Biochemist: The target is a DUF4367 domain-containing protein from Ignavibacteria. Its site mixes aromatic and aliphatic side chains with charged ones, so how does a 68-residue helical minibinder cover the oily surface while accommodating the charges?

The target sequence: MKKLFLIFCIAAALLPGCSNNTDYLPEDFFGLKLTKTMSDDDASRFVNKLHFKTVTSQNNKIGYYEGEPGSAIIYLTIYDDEESAASEAGRMIEKISPGKTLFTDSEFIKINDKTVYQCFGMGKSHFVFTKDSVLFWISVDTYFAKRFLADYLDYLS

The starting binder: MTLEELKRRFSSPQERAKFLLEELSRQRVEAGEPDSQEGEIFFLHGMIAFFFSDDDDEFLEDLIEQLQ

Predicted structure:
Amino acid sequence: MKKLFLIFCIAAALLPGCSNNTDYLPEDFFGLKLTKTMSDDDASRFVNKLHFKTVTSQNNKIGYYEGEPGSAIIYLTIYDDEESAASEAGRMIEKISPGKTLFTDSEFIKINDKTVYQCFGMGKSHFVFTKDSVLFWISVDTYFAKRFLADYLDYLS
Amino acid sequence: MTLEELKRRFSSPQERAKFLLEELSRQRVEAGEPDSQEGEIFFLHGMIAFFFSDDDDEFLEDLIEQLQ
Repeated sequence: MKKLFLIFCIAAALLPGCSNNTDYLPEDFFGLKLTKTMSDDDASRFVNKLHFKTVTSQNNKIGYYEGEPGSAIIYLTIYDDEESAASEAGRMIEKISPGKTLFTDSEFIKINDKTVYQCFGMGKSHFVFTKDSVLFWISVDTYFAKRFLADYLDYLS
Repeated sequence: MTLEELKRRFSSPQERAKFLLEELSRQRVEAGEPDSQEGEIFFLHGMIAFFFSDDDDEFLEDLIEQLQ
């Protein structure tokens, strides 16, 4: 009776699966609409052959949000484990910090009890943090940026 | 322009990346890329890719190559 079940389990093991079922890029969020998405394939066309060579994950996703409040961009990379995501976040934050001329007023802040690296540049607030095995870079128009992030962190939880 | 010239002109890797990406973004607009959203995404994308990279000079050399 369960021979078909065994075949199903084998087939499921062969699927190129994301073990993370969270929808990181909801179609509507915070009064904004997801107007454009990019994956690794689209990103290489966008930056030509500039692969994210230092990103070991094939799961880069980018969402652009636009609406009446303004705009936001959610970048994320899914790593193999939480330690990898945390290590890459630390390296990225150290790399941002020496370049004060482009990104300013960097600090760690707390939003919804989560510690987040914040900086400002190009008219936006930028947030860097990890959750599980995922590294996030979120850029949001500064005047609503903290509210956007607070709602997004609630959505992820 | 060479990586050595960039290093003399700009004191930080971020500024070098910013300069090259601004130049590439301008070339894309001049080449008839009509989507303004894609142009803004291109520049921010490139800066974030720079921060994800583990070899600044290699990343910058790729950008220099694309400008030619």

Structural biologist: It begins with its third helix against that surface. All structures and outcomes here are computed predictions and may not reflect real binding.

Biochemist: Does the candidate with Q14L, Q37N and F50Q enhance binding?

Structural biologist: Binder Q14 grazes the target, Q37 has no steady partner, and F50 rests on target K95 and hydrogen-bonds to it through the backbone. No, predicted binding falls sharply. No reliable pose emerges, so contacts cannot identify the culprit.

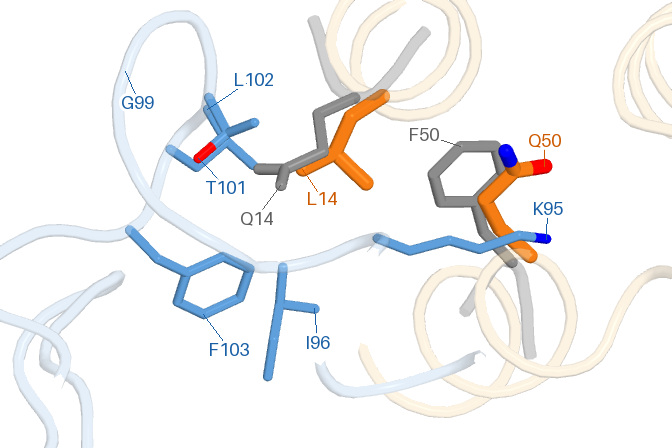
Q14L and F50Q near target K95, I96 and L102, with old side chains gray, new ones orange and target residues blue. In every panel, a dashed line is a polar contact in that particular model; the discussion ignores those that don't recur across predictions.

Biochemist: Would Q14M, H45S and F51W make a stronger or weaker binder?

Structural biologist: Besides the lightly engaged Q14, these replace H45, against target M38, F46 and I62, and F51, nestled among target M92, K95, I96, F103 and W137. Weaker, by prediction. M14 reaches target L102, but S45 trades its packing for a hydrogen bond to target Y64, and W51 loses target M92 and K95. Either loss could matter.

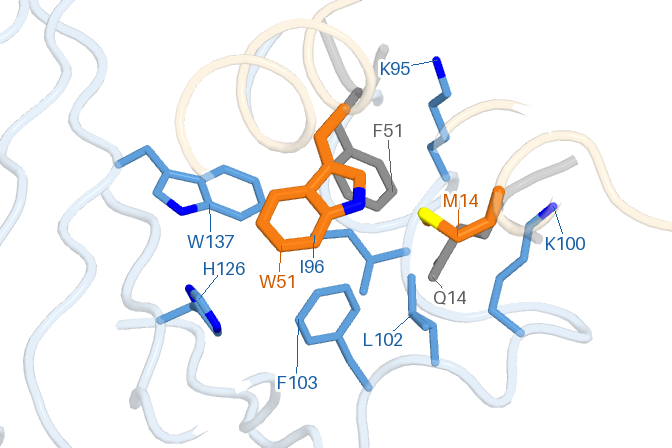
F51W and Q14M near target I96, L102, F103 and W137.

Biochemist: Is complex formation favoured by L44I, I48T and Q66E?

Structural biologist: L44 meets target I73 and M122, I48 meets target Y75 and W137, and Q66 brushes target K49 and L50. Disfavoured, in the model. I44 and T48 keep those partners, and E66 reaches target F46. Polar threonine may suit the aromatic patch poorly, but that is not isolated.

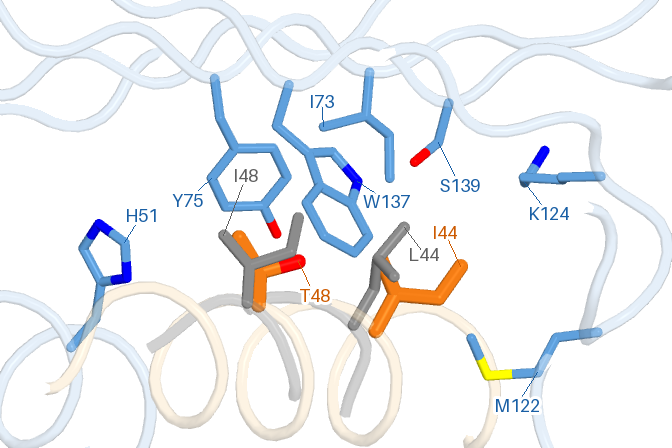
L44I and I48T near target I73, Y75, M122 and W137.

Biochemist: Do G46F, F51I and E58Q tighten or loosen the modelled complex?

Structural biologist: Binder G46 has no stable contact, F51 occupies its hydrophobic pocket, and E58 skims target K53. They loosen it. The new F46 reaches target L50, but I51 loses target F103, and binder D62 loses its salt bridge to target K53. Isoleucine may underfill the pocket.

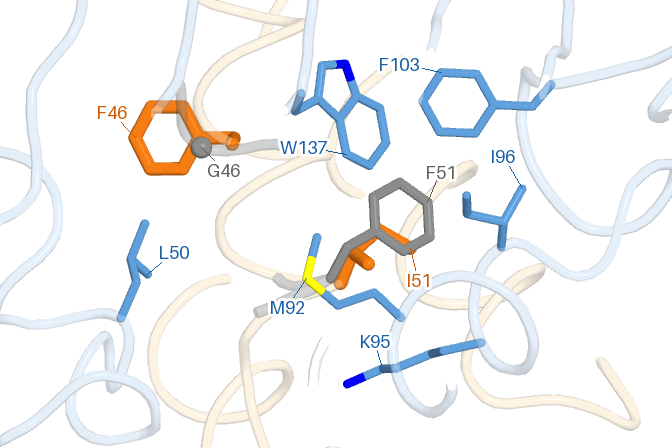
F51I and G46F near target L50, M92, F103 and W137.

Biochemist: What is the expected outcome of I41M?

Structural biologist: I41, in helix 3, leans on target Y64. Probably unchanged binding. Methionine adds target I73, but contacts lost elsewhere may offset that.

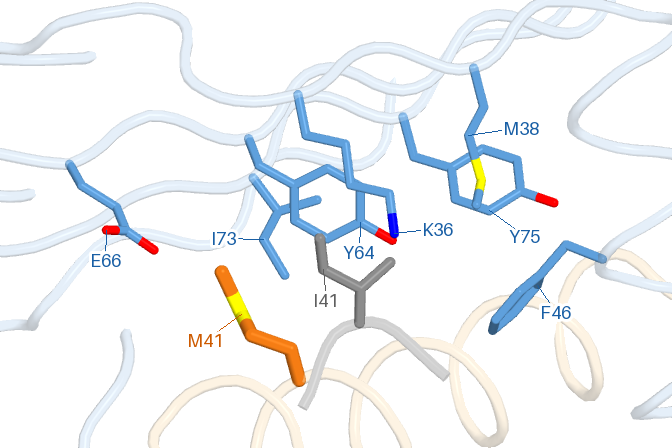
I41M near target Y64 and I73.

Biochemist: Does I41D, replacing that same contact with target Y64, enhance binding?

Structural biologist: No, predicted binding is about the same. Aspartate hardly reaches the ring, suggesting that position 41 contributes little in this pose.

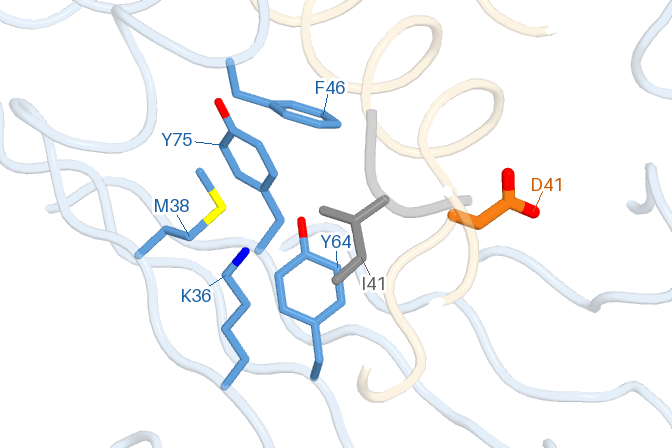
I41D near target M38 and Y64.

Biochemist: Would P34M give a stronger or weaker binder?

Structural biologist: P34, in the loop before helix 3, has no lasting target contact. Stronger, the model predicts, and this becomes the current lead. M34 settles on target F46, while binder D35 forms a salt bridge with target K36. Both the added hydrophobic surface and release from proline's rigidity could help.

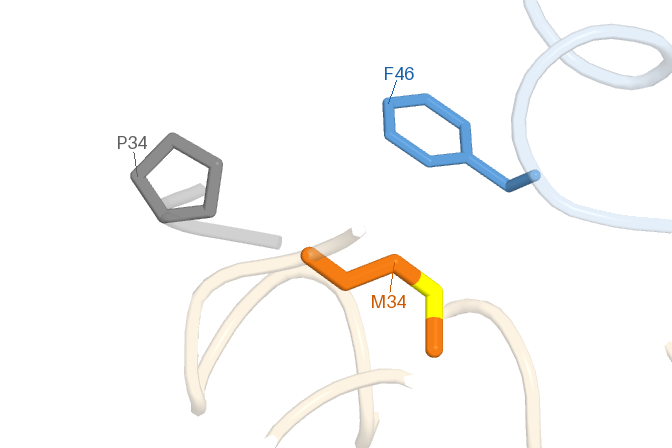
P34M near target F46, with the old binder laid onto the new pose.

Biochemist: Is complex formation favoured by Q66N?

Structural biologist: Q66, in helix 4, now just skirts target N48 and H51. Favoured, by prediction, so it joins M34 in the current lead. The shorter amide lies against target V47, perhaps fitting this loop more closely.

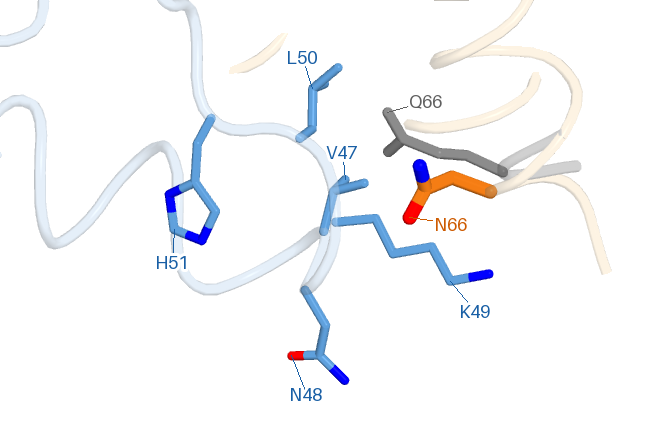
Q66N near target V47, N48 and H51.

Biochemist: Do I41M, H45L and F52L tighten or loosen the modelled complex?

Structural biologist: I41 now touches target K36, M38, I62 and Y64. H45 touches target D40, A43 and F52, and hydrogen-bonds to target Y75. Binder F52 lies on target V55, E88 and M92. They tighten it, and all three enter the current lead. M41 adds target T37 and G63, L45 sits among target M38, F52, I62 and Y75, and L52 retains target E88 and M92. Aliphatic chains may fit these surfaces better, though no single substitution can take the credit.

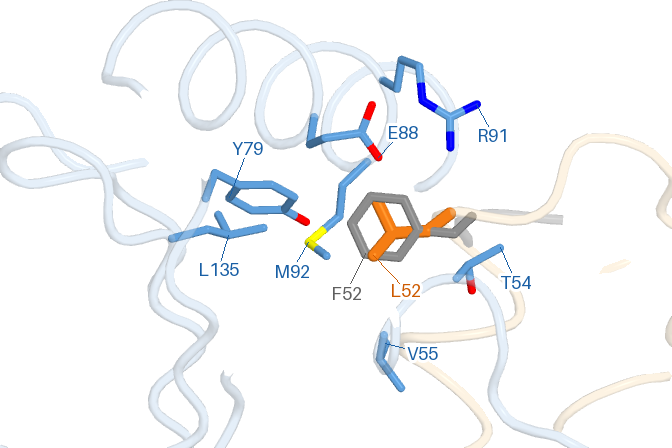
F52L near target T54, E88, R91 and M92.

Biochemist: What is the expected outcome of M41Q?

Structural biologist: M41 spans target K36 to M38 and I62 to Y64. Probably diminished binding. Glutamine keeps only target Y64, and the pose shifts. Its length is similar, so its polarity may be the trouble in this more enclosed setting.

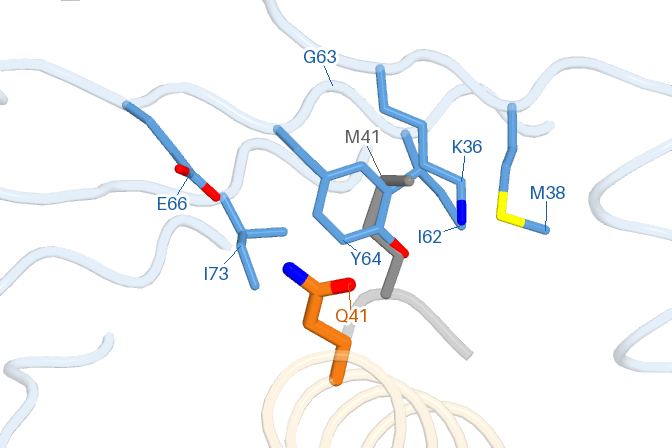
M41Q near target M38, I62 and Y64.

Biochemist: Does M41A, at that same patch, enhance binding?

Structural biologist: No, it reduces predicted binding. Alanine touches only target M38. Position 41 tolerated aspartate earlier, but now seems to need both reach and hydrophobicity.

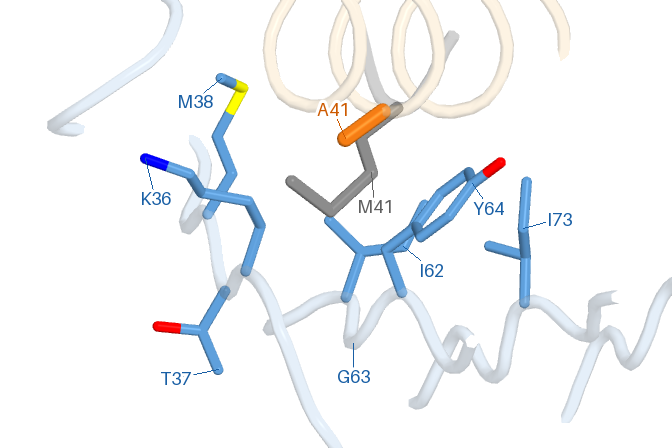
M41A near target M38, I62 and Y64.

Biochemist: Would Q14N make a stronger or weaker binder?

Structural biologist: Q14, in helix 2, now hydrogen-bonds to target T101 and the backbone of target K95, I96 and L102. Neither; the prediction is comparable, and Q14 stays. Asparagine keeps only the K95 bond, so the network may be dispensable, or offset by new packing elsewhere.

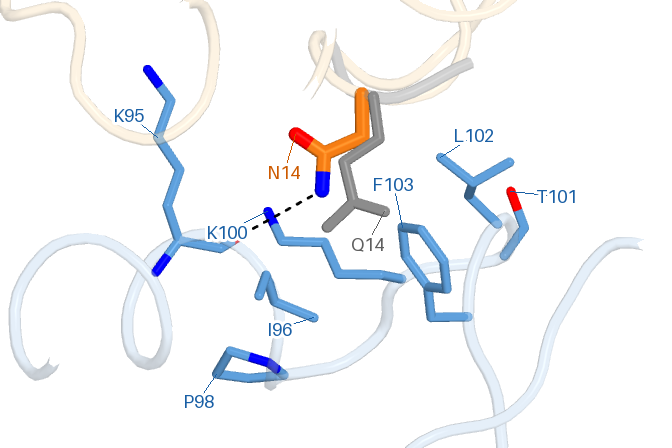
Q14N near target K95, I96, T101 and L102.

Biochemist: Is complex formation favoured by L44A, F51M and L52R?

Structural biologist: L44 contacts target I62, I73 and W137, F51 fills its pocket, and L52 contacts target T54, E88 and M92. Strongly disfavoured, in the model. A44 loses nearly all its packing, and M51 loses target M92 and I96. R52 gains hydrogen bonds and a salt bridge to target E88, which apparently cannot compensate and may carry a desolvation cost.

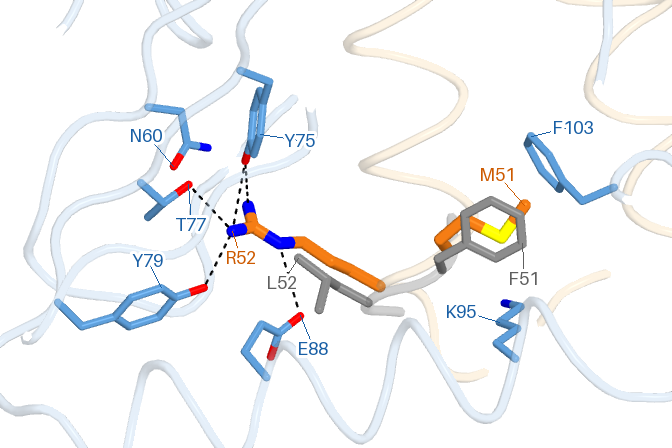
L52R and F51M near target Y75, Y79, E88 and F103.

Biochemist: Does M34L tighten or loosen the modelled complex?

Structural biologist: M34 rests on target F46. Neither, and M34 stays. Leucine leaves that ring and only grazes target M38, which hints that removing proline mattered more than methionine's particular contact.

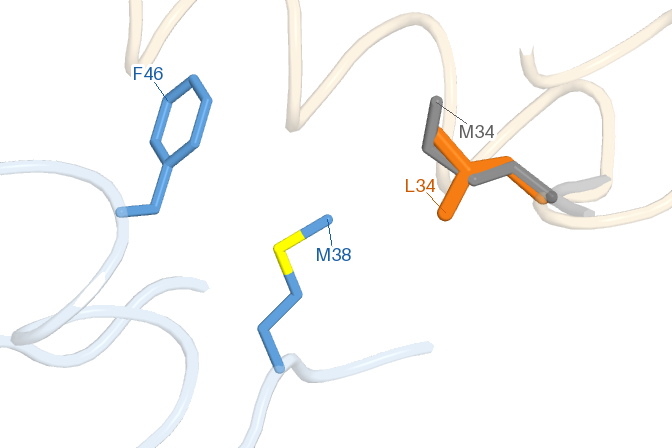
M34L near target M38 and F46.

Biochemist: What is the expected outcome of L52M?

Structural biologist: L52 lies against target T54, E88 and M92, with a backbone hydrogen bond to target R91. Probably unchanged binding, so L52 remains. Methionine preserves all but T54, plausibly because it offers similar nonpolar bulk.

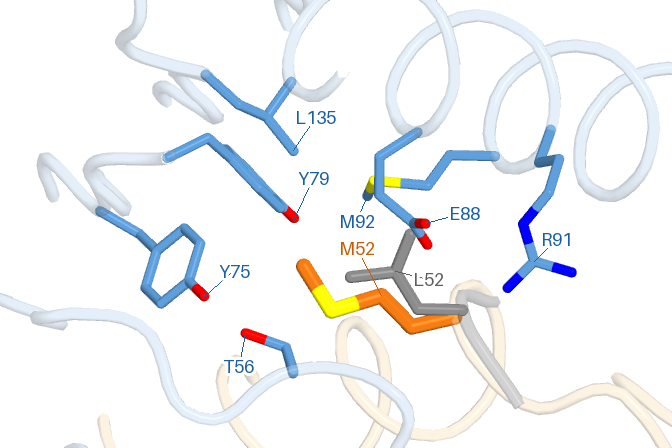
L52M near target E88, R91 and M92.

Biochemist: Does N66V enhance binding?

Structural biologist: N66 touches target V47 and hydrogen-bonds to the backbone of target N48. No, predicted binding is essentially unaltered, and N66 stays. Valine holds neither contact, so those contacts alone do not explain asparagine's earlier gain.

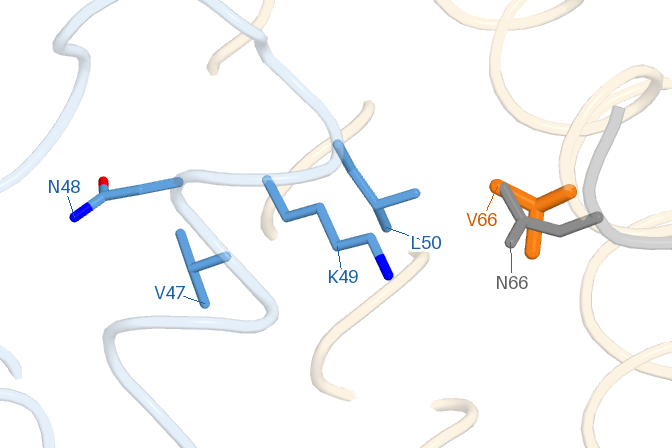
N66V near target V47 and N48.

Biochemist: Would F43L make a stronger or weaker binder?

Structural biologist: F43, in helix 3, sits against target M122. Neither; the prediction is comparable, and F43 stays. Leucine keeps that contact, so an aromatic ring seems unnecessary.

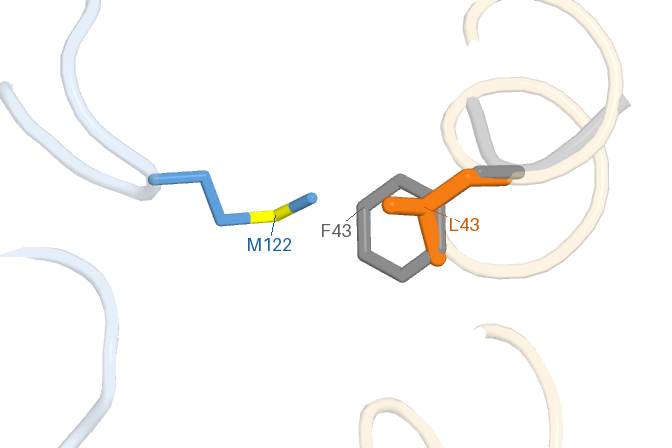
F43L near target M122.

Biochemist: Which design is best overall?

Structural biologist: The one carrying P34M, I41M, H45L, F52L and Q66N, predicted to bind far better than the start, with a confidently modelled interface.

Its sequence: MTLEELKRRFSSPQERAKFLLEELSRQRVEAGEMDSQEGEMFFLLGMIAFFLSDDDDEFLEDLIENLQ

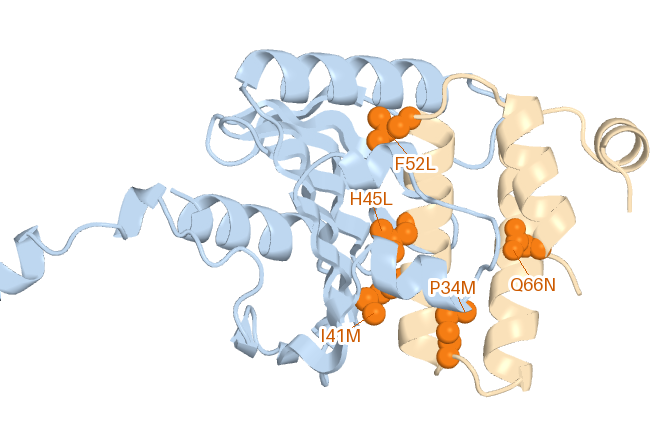
The whole final complex, with the target pale blue, the binder pale orange and side chains that differ from the start as orange spheres.

Biochemist: What does this target want from a binder?

Structural biologist: The predictions favour a hydrophobic face on helix 3. Binder M41 supplies a long nonpolar chain across the target strands bearing M38 and Y64. L44, L45 and I48 cover target I62, I73, Y75 and W137, while F51 fills the pocket between target M92, I96 and F103. Leucine or methionine serves at 52, and phenylalanine or leucine at 43. At the edges, methionine or leucine suits 34, asparagine or valine suits 66, and binder D54 and D56 pair with target R91 and K95.

The predictions argue against glutamine or alanine at 41 once it is enclosed. They also suggest caution about replacing F51, or making 44, 45, 48, 50 or 52 small or polar, though that evidence comes only from combined substitutions.